Scientist: The binder covers a mostly helical face of a plasmid stabilization protein from the Bacteroidota/Chlorobiota group, where hydrophobic side chains lie among polar and positively charged ones.

The target sequence is: MSWELINSSSFVKTVNKYTKHDTQFKNELIEILRILSENPYEPKLKTHKLKGALKGSLSCSINFNLRLIFSFETVTDKFGKKREVIILETIGTHYEVY

The starting minibinder is: MKKSKDEVVKEALDLFELLAAFRGGNAEFNKKVVKDFLEGLAGKSAEEAEEYFESQEKNYSEKDLILVEEALRIYVALAD

Predicted structure:
């Protein structure tokens, strides 16, 4: 079906920053999040693993300038039940160094 | 300067409408429930907001609880 996307506090703050006065970016982000939830490896996303300090995270393209940083994680609810989700970590430039 | 309590609530609602659709929610979710919950948080710290949620959570259906929990997470992220 689709992936559950979990919004980290850093992601919420960054989205607020970039979308506050930029409707085009807001629409681009909405489209990319929809595609990511359906298939994180969809070719349009240009998903790749990050290295160095961001090892364990992945990057996908939002537009020419900005990338979405995310990871796959197993989360455990208060009853001990586990599920696999995508954690949305942040948005930025210059994260594609490898 | 610090944001007004009304500004934080408005930002949280705007972000909720953008972000929450991707948690498998119904497109026709109860916007009034979310708006009323966020307005009840106005001026609260992150810790106070979580305490408020815990005091109210039994008043929500399972469907609305999912929405309110996400709204709480968004508010807490914006409340400094």
């Amino acid at each position: 079906m689709s992936w559950e996307l979990i919004n980290s506090s850093s992601f919420v703050k960054t989205v607020n920053k970039y979308t506050k006065h930029d409707t085009q970016f807001k629409n681009e982000l909405i489209e990319i999040l929809r595609i990511l939830s359906e298939n994180p490896y969809e070719p349009k996303l240009k998903t790749h693993k990050l290295k160095g300090a961001l090892k364990g995270s992945l990057s996908c393209s939002i537009n020419f300038n900005l990338r979405l940083i995310f990871s796959f994680e197993t989360v455990t609810d208060k009853f001990g039940k586990k599920r696999e989700v995508i954690i949305l970590e942040t948005i930025g430039t210059h994260y594609e160094v490898y | 300067m610090k944001k007004s309590k009304d500004e934080v609530v408005k930002e949280a609602l705007d972000l909720f409408e953008l972000l929450a659709a991707f948690r498998g929610g119904n497109a026709e979710f109860n916007k009034k429930v979310v708006k009323d919950f966020l307005e009840g948080l106005a001026g609260k710290s992150a810790e106070e907001a979580e305490e408020y949620f815990e005091s109210q959570e039994k008043n929500y259906s399972e469907k609305d609880l999912i929405l309110v929990e996400e709204a709480l997470r968004i508010y807490v992220a914006l409340a400094d």

Colleague: The binder meets that face with its first and fourth helices. Every structure and effect on binding here is computed by a predictive model, not measured.

Scientist: The opening round is Phe22Ala, in the binder's first helix. Phe22 rests against target Ile30, Leu33 and Arg34. How does the variant fare?

Colleague: About equally in the prediction, so we keep the starting design. Alanine retains only Leu33, while binder Ala21 gains a backbone hydrogen bond to target Arg34. The ring seems dispensable.

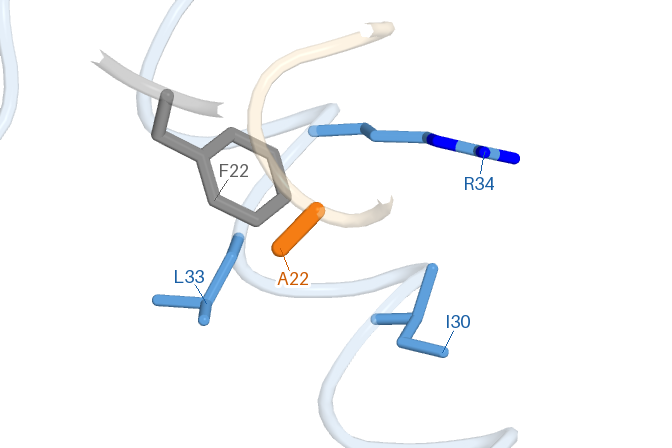
Phe22Ala beside target Ile30, Leu33 and Arg34, with the old binder overlaid on the new pose, the old side chain gray, the new orange and target residues blue. Only one of the repeated predictions is pictured each time, with dashes for its possible hydrogen bonds; the text counts only contacts that most of the models share.

Scientist: Does Phe22Val, at the same spot, bind more tightly?

Colleague: No, predicted binding is essentially unchanged, and we leave it. Valine also keeps just target Leu33, and the same backbone bond appears, perhaps offsetting the lost packing.

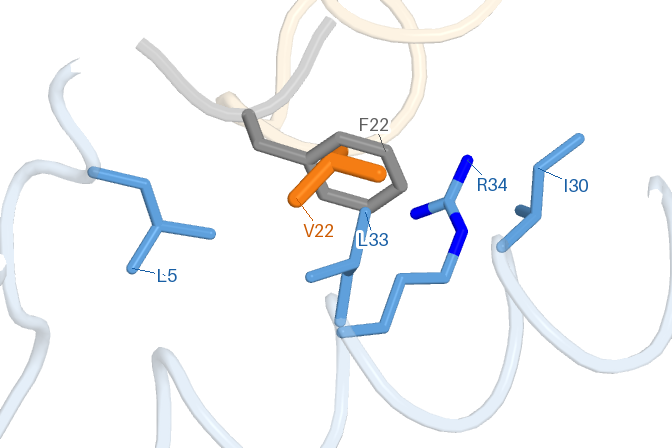
Phe22Val with target Leu5, Ile30, Leu33 and Arg34.

Scientist: Binder Leu78, in the fourth helix, contacts target Val12 and Asn16. What's the likely effect of Leu78Phe?

Colleague: A predicted loss in binding, so leucine stays. The ring touches Asn16 but loses Val12, and binder Glu11 loses its salt bridge to target Lys20. The extra bulk may disturb the neighboring fit.

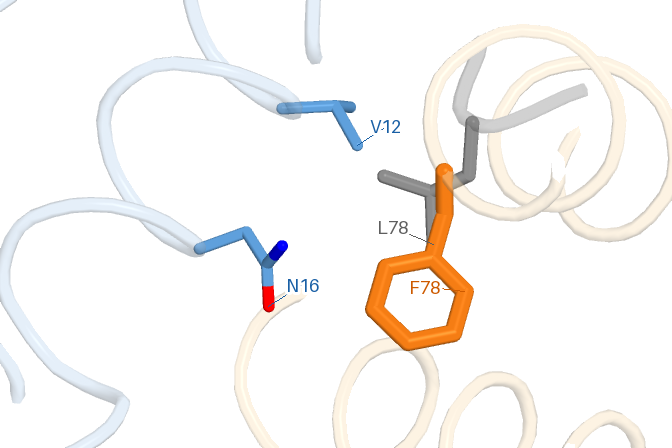
Leu78Phe with target Val12 and Asn16.

Scientist: Next door, binder Ala79 has no stable target contact. How do you rate Ala79Val?

Colleague: It probably matches the working design, which stands. Valine makes no lasting contact either, so the added carbons seem to have nothing to grip.

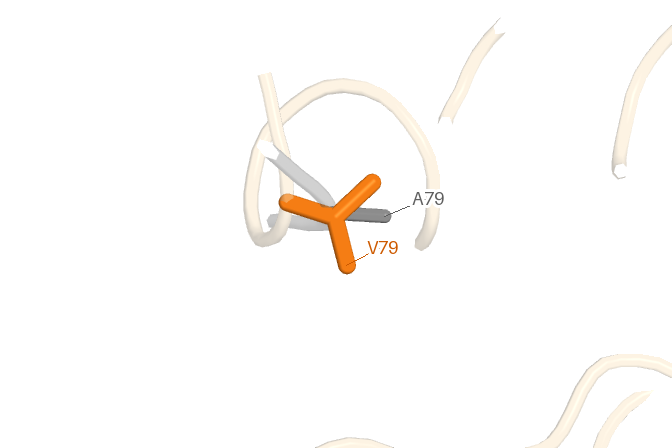
Ala79Val, with no target residue close enough to draw.

Scientist: Binder Ala77 sits against target Ser9 and Val12, and Asp80, just past the fourth helix, grazes target Lys13. Does Ala77Met + Asp80Tyr push affinity up or down?

Colleague: Far down, by the prediction, so we drop it. The model cannot place the binder reliably. Methionine may crowd a space suited to alanine, but either mutation could be responsible.

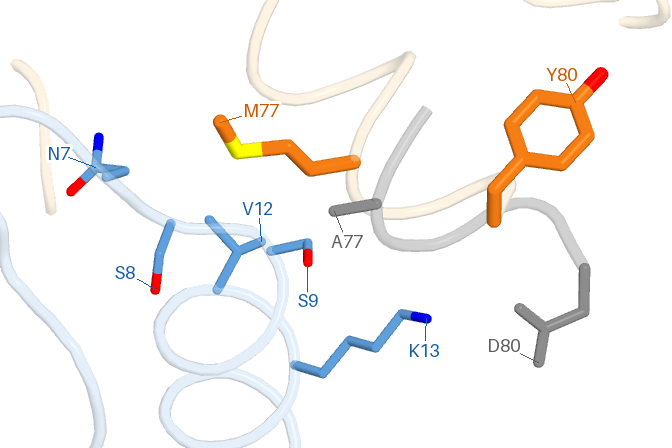
Ala77Met + Asp80Tyr with target Asn7, Ser8, Ser9, Val12 and Lys13.

Scientist: In the first helix, binder Leu19 leans on target Asn7. Would Leu19Phe tighten or loosen the grip?

Colleague: It is predicted to tighten it, and this becomes the working design. Phenylalanine keeps Asn7 and reaches target Phe11, Val12 and Val15. Covering that hydrophobic patch probably outweighs losing binder Arg23's salt bridge to target Glu4 and binder Glu70's hydrogen bond to Asn7.

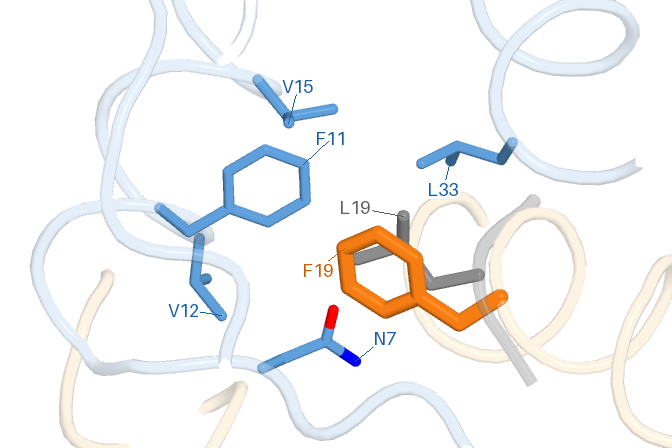
Leu19Phe with target Asn7, Phe11, Val12, Val15 and Leu33.

Scientist: Binder Glu11, in the first helix, hydrogen-bonds to target Asn16 and pairs with Lys20. Glu70, in the fourth, now only brushes target Asn7. How does Glu11Trp + Glu70Gln fare?

Colleague: About equally, as modelled, and it isn't kept. Tryptophan lies against Asn16 and Lys20, while glutamine finds no steady partner. Broad packing may substitute for the polar bonds.

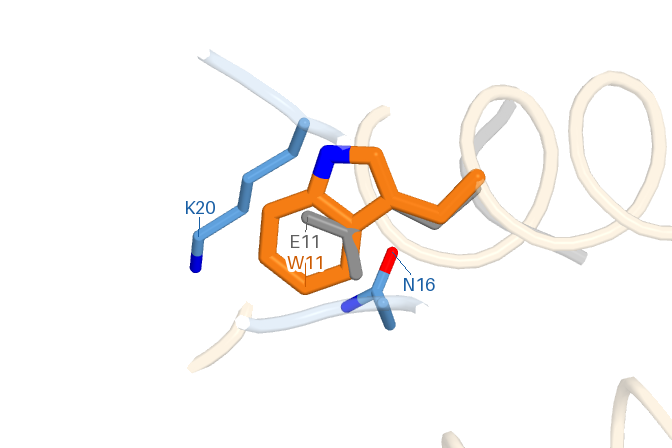
Glu11Trp with target Asn16 and Lys20.

Scientist: Does Glu70Arg + Ile74Ser bind more tightly? Both are in the binder's fourth helix, where Glu70 skims target Asn7 and Ile74 contacts Val12.

Colleague: No, predicted binding is weaker, so neither carries forward. Arginine has no stable contact, and serine hardly reaches Val12. Lost hydrophobic cover is a plausible cause, though the mutations aren't separated.

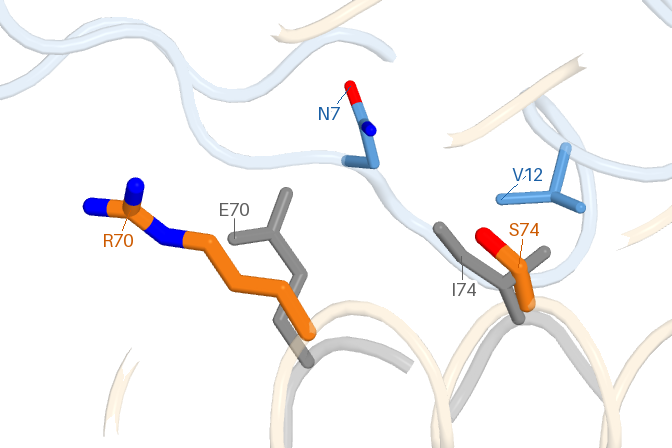
Glu70Arg + Ile74Ser with target Asn7 and Val12.

Scientist: What's the likely effect of Glu11Leu, replacing the glutamate that holds target Asn16 and Lys20?

Colleague: A predicted loss, so glutamate remains. Leucine only grazes Asn16. It apparently offers neither glutamate's polar bonds nor tryptophan's broad surface.

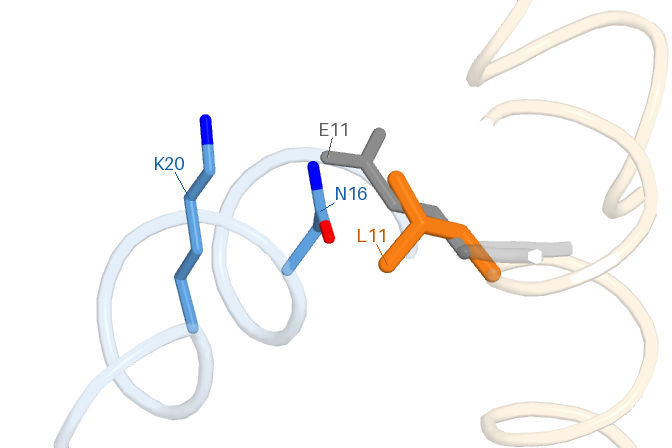
Glu11Leu with target Asn16 and Lys20.

Scientist: Binder Glu7, a helical turn earlier, also forms a salt bridge with target Lys20. How do you rate Glu7Gln?

Colleague: It probably matches the working design, so we move on without it. The bridge disappears, but it may matter little with binder Glu11 available to pair with that lysine.

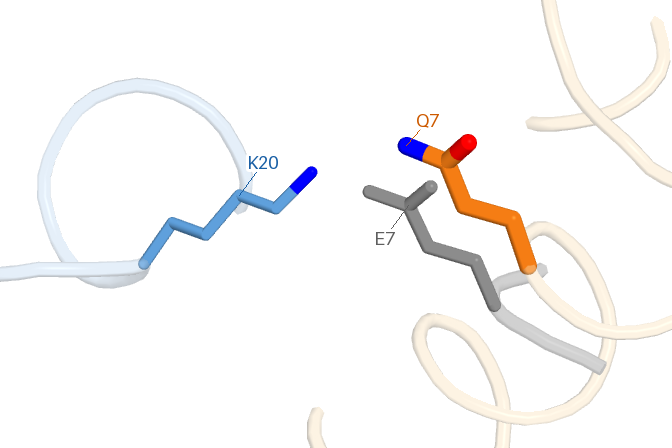
Glu7Gln with target Lys20.

Scientist: Binder Phe19 covers target Asn7, Phe11, Val12 and Val15. Does Phe19Ile push affinity up or down?

Colleague: Down, in the model, so phenylalanine stays. Isoleucine loses Val12, though it keeps the others and makes a backbone hydrogen bond to Asn7. Like leucine, it probably fills the patch less well than a ring.

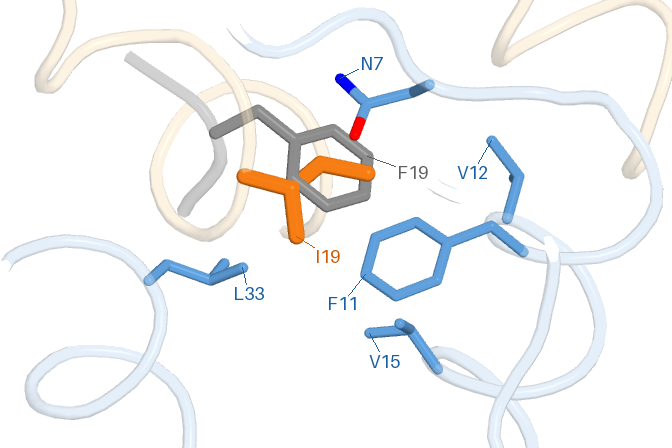
Phe19Ile with target Asn7, Phe11, Val12, Val15 and Leu33.

Scientist: Would Leu78Glu, where leucine meets target Val12 and Asn16, tighten or loosen the grip?

Colleague: It is predicted to loosen it greatly, and we discard it. No reliable bound arrangement emerges. Burying a charge against valine is probably costly, since glutamate must give up its surrounding water.

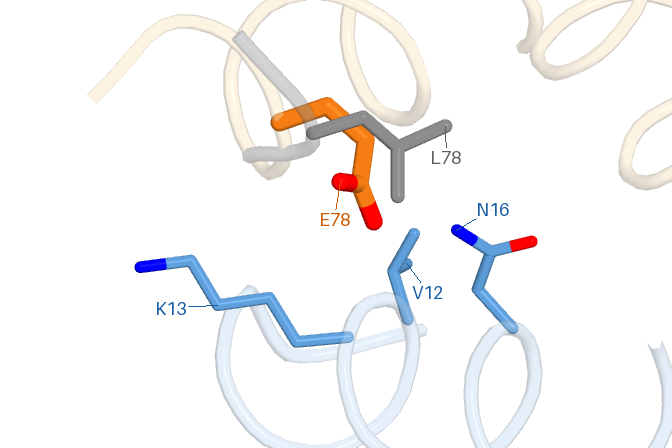
Leu78Glu with target Val12, Lys13 and Asn16.

Scientist: Binder Asn26, in a loop, and Glu47, in the third helix, lack steady target contacts. How does Asn26Glu + Glu47Lys fare?

Colleague: About equally, by the prediction, and the working design stands. Neither new residue engages the target, which probably explains it.

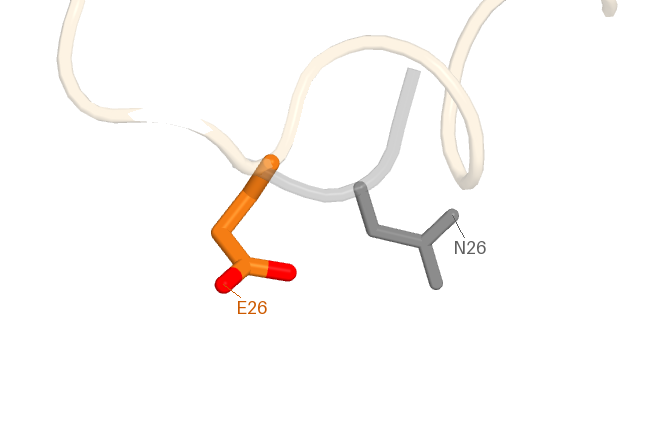
Asn26Glu, with no target residue close enough to draw.

Scientist: Binder Leu15, in the first helix, lies on target Val15 and Asn16, and Ala77 on Ser9 and Val12. Does Leu15Arg + Ala77Arg bind more tightly?

Colleague: No, predicted binding is far weaker, so both are dropped. The binder has no dependable placement. Long, charged side chains probably suit these valines poorly, though we can't apportion the blame.

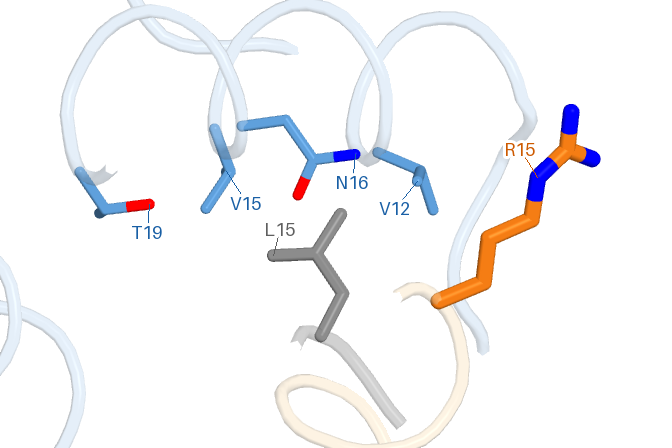
Leu15Arg with target Val12, Val15, Asn16 and Thr19.

Scientist: What's the likely effect of Phe19Ser, at the ring spanning target Asn7, Phe11, Val12 and Val15?

Colleague: A predicted loss, so the ring stays. Serine merely brushes Asn7, seemingly too small and polar for the patch. A new salt bridge from binder Glu57 to target Lys78 doesn't compensate.

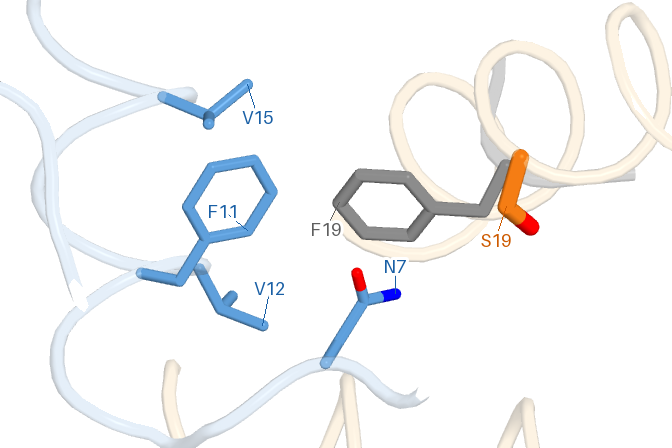
Phe19Ser with target Asn7, Phe11, Val12 and Val15.

Scientist: How do you rate Leu15Gln + Leu78Ile? Both binder leucines touch target Asn16, with Leu15 also on Val15 and Leu78 on Val12.

Colleague: It probably falls far short of the working design, and we reject it. Glutamine contacts Val12 and Val15 and hydrogen-bonds to Val12's backbone, but isoleucine loses steady contact. Binder Phe19 also trades target Val15 for Leu33. Together the mutations seem to unsettle the central packing.

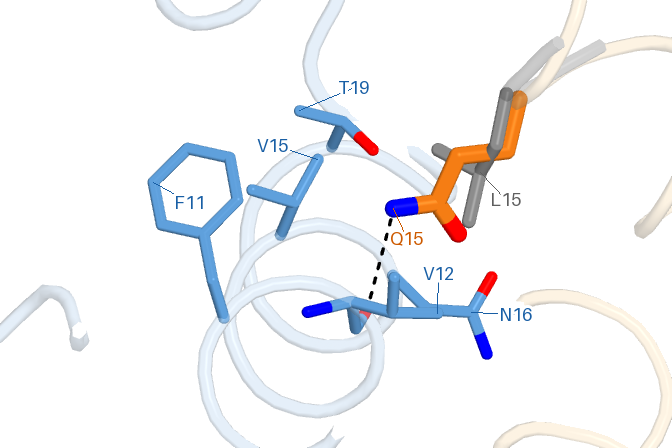
Leu15Gln with target Phe11, Val12, Val15, Asn16 and Thr19.

Scientist: Binder Phe22 now rests on target Leu5 and Leu33, while Gly25, in the following loop, has no stable contact. Does Phe22Ala + Gly25Lys push affinity up or down?

Colleague: Far up, in the prediction, making this the working design. Alanine keeps Leu33, and lysine has no steady partner. Binder Leu18 gains target Thr19, and binder Ala21 meets target Ile30 and bonds through its backbone to Arg34. The helix may seat more closely, but the contacts don't fully explain the gain. Phe22Ala alone made no difference before Phe19 was present, so neither mutation earns sole credit.

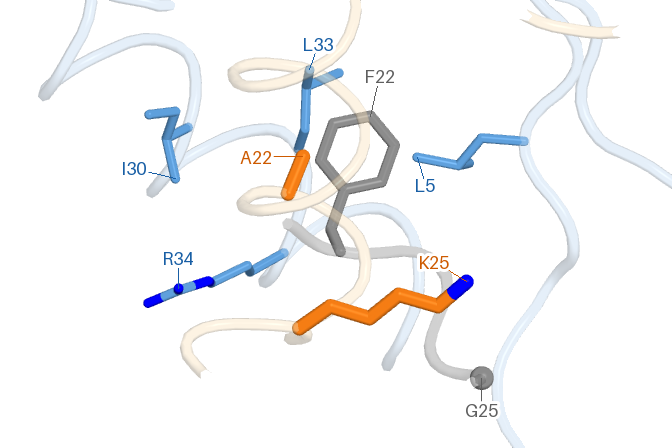
Phe22Ala + Gly25Lys with target Leu5, Ile30, Leu33 and Arg34.

Scientist: Which design is best overall?

Colleague: That one, carrying Leu19Phe + Phe22Ala + Gly25Lys. It is predicted to bind far better than the start, with a confidently modelled interface.

Its sequence is: MKKSKDEVVKEALDLFELFAAARGKNAEFNKKVVKDFLEGLAGKSAEEAEEYFESQEKNYSEKDLILVEEALRIYVALAD

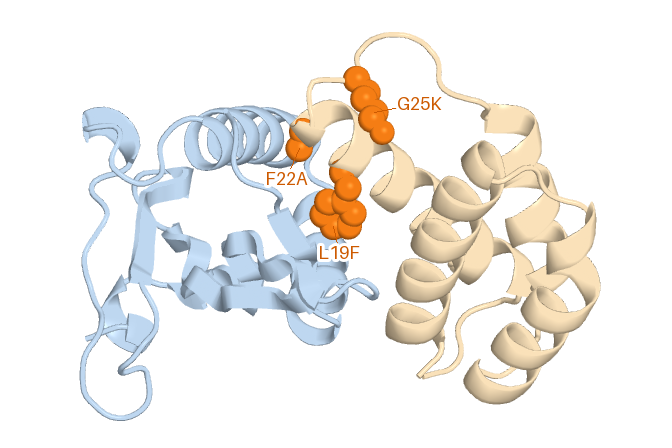
The final complex, with the target pale blue, the binder pale orange and side chains that differ from the start as orange spheres.

Scientist: So what does this target want from a binder?

Colleague: The predictions favor hydrophobic cover over target Phe11, Val12 and Val15. On the binder, that means phenylalanine at 19 and leucine at 78. They also support keeping Leu15, Ile74 and a small Ala77, though those change only in paired mutations.

Further along, binder Leu18 lies against target Thr19, Lys26, Leu29 and Ile30, with Ala21 and Ala22 meeting Ile30, Leu33 and Arg34. Alanine at 22 is favored in combination with Phe19 and Lys25. Binder position 11 should engage target Asn16 and Lys20, as glutamate does and tryptophan may.

The predictions argue against charge or an aromatic ring at binder position 78, smaller side chains at 19, leucine at 11, and probably bulk at 77 or polar residues at 15 and 74.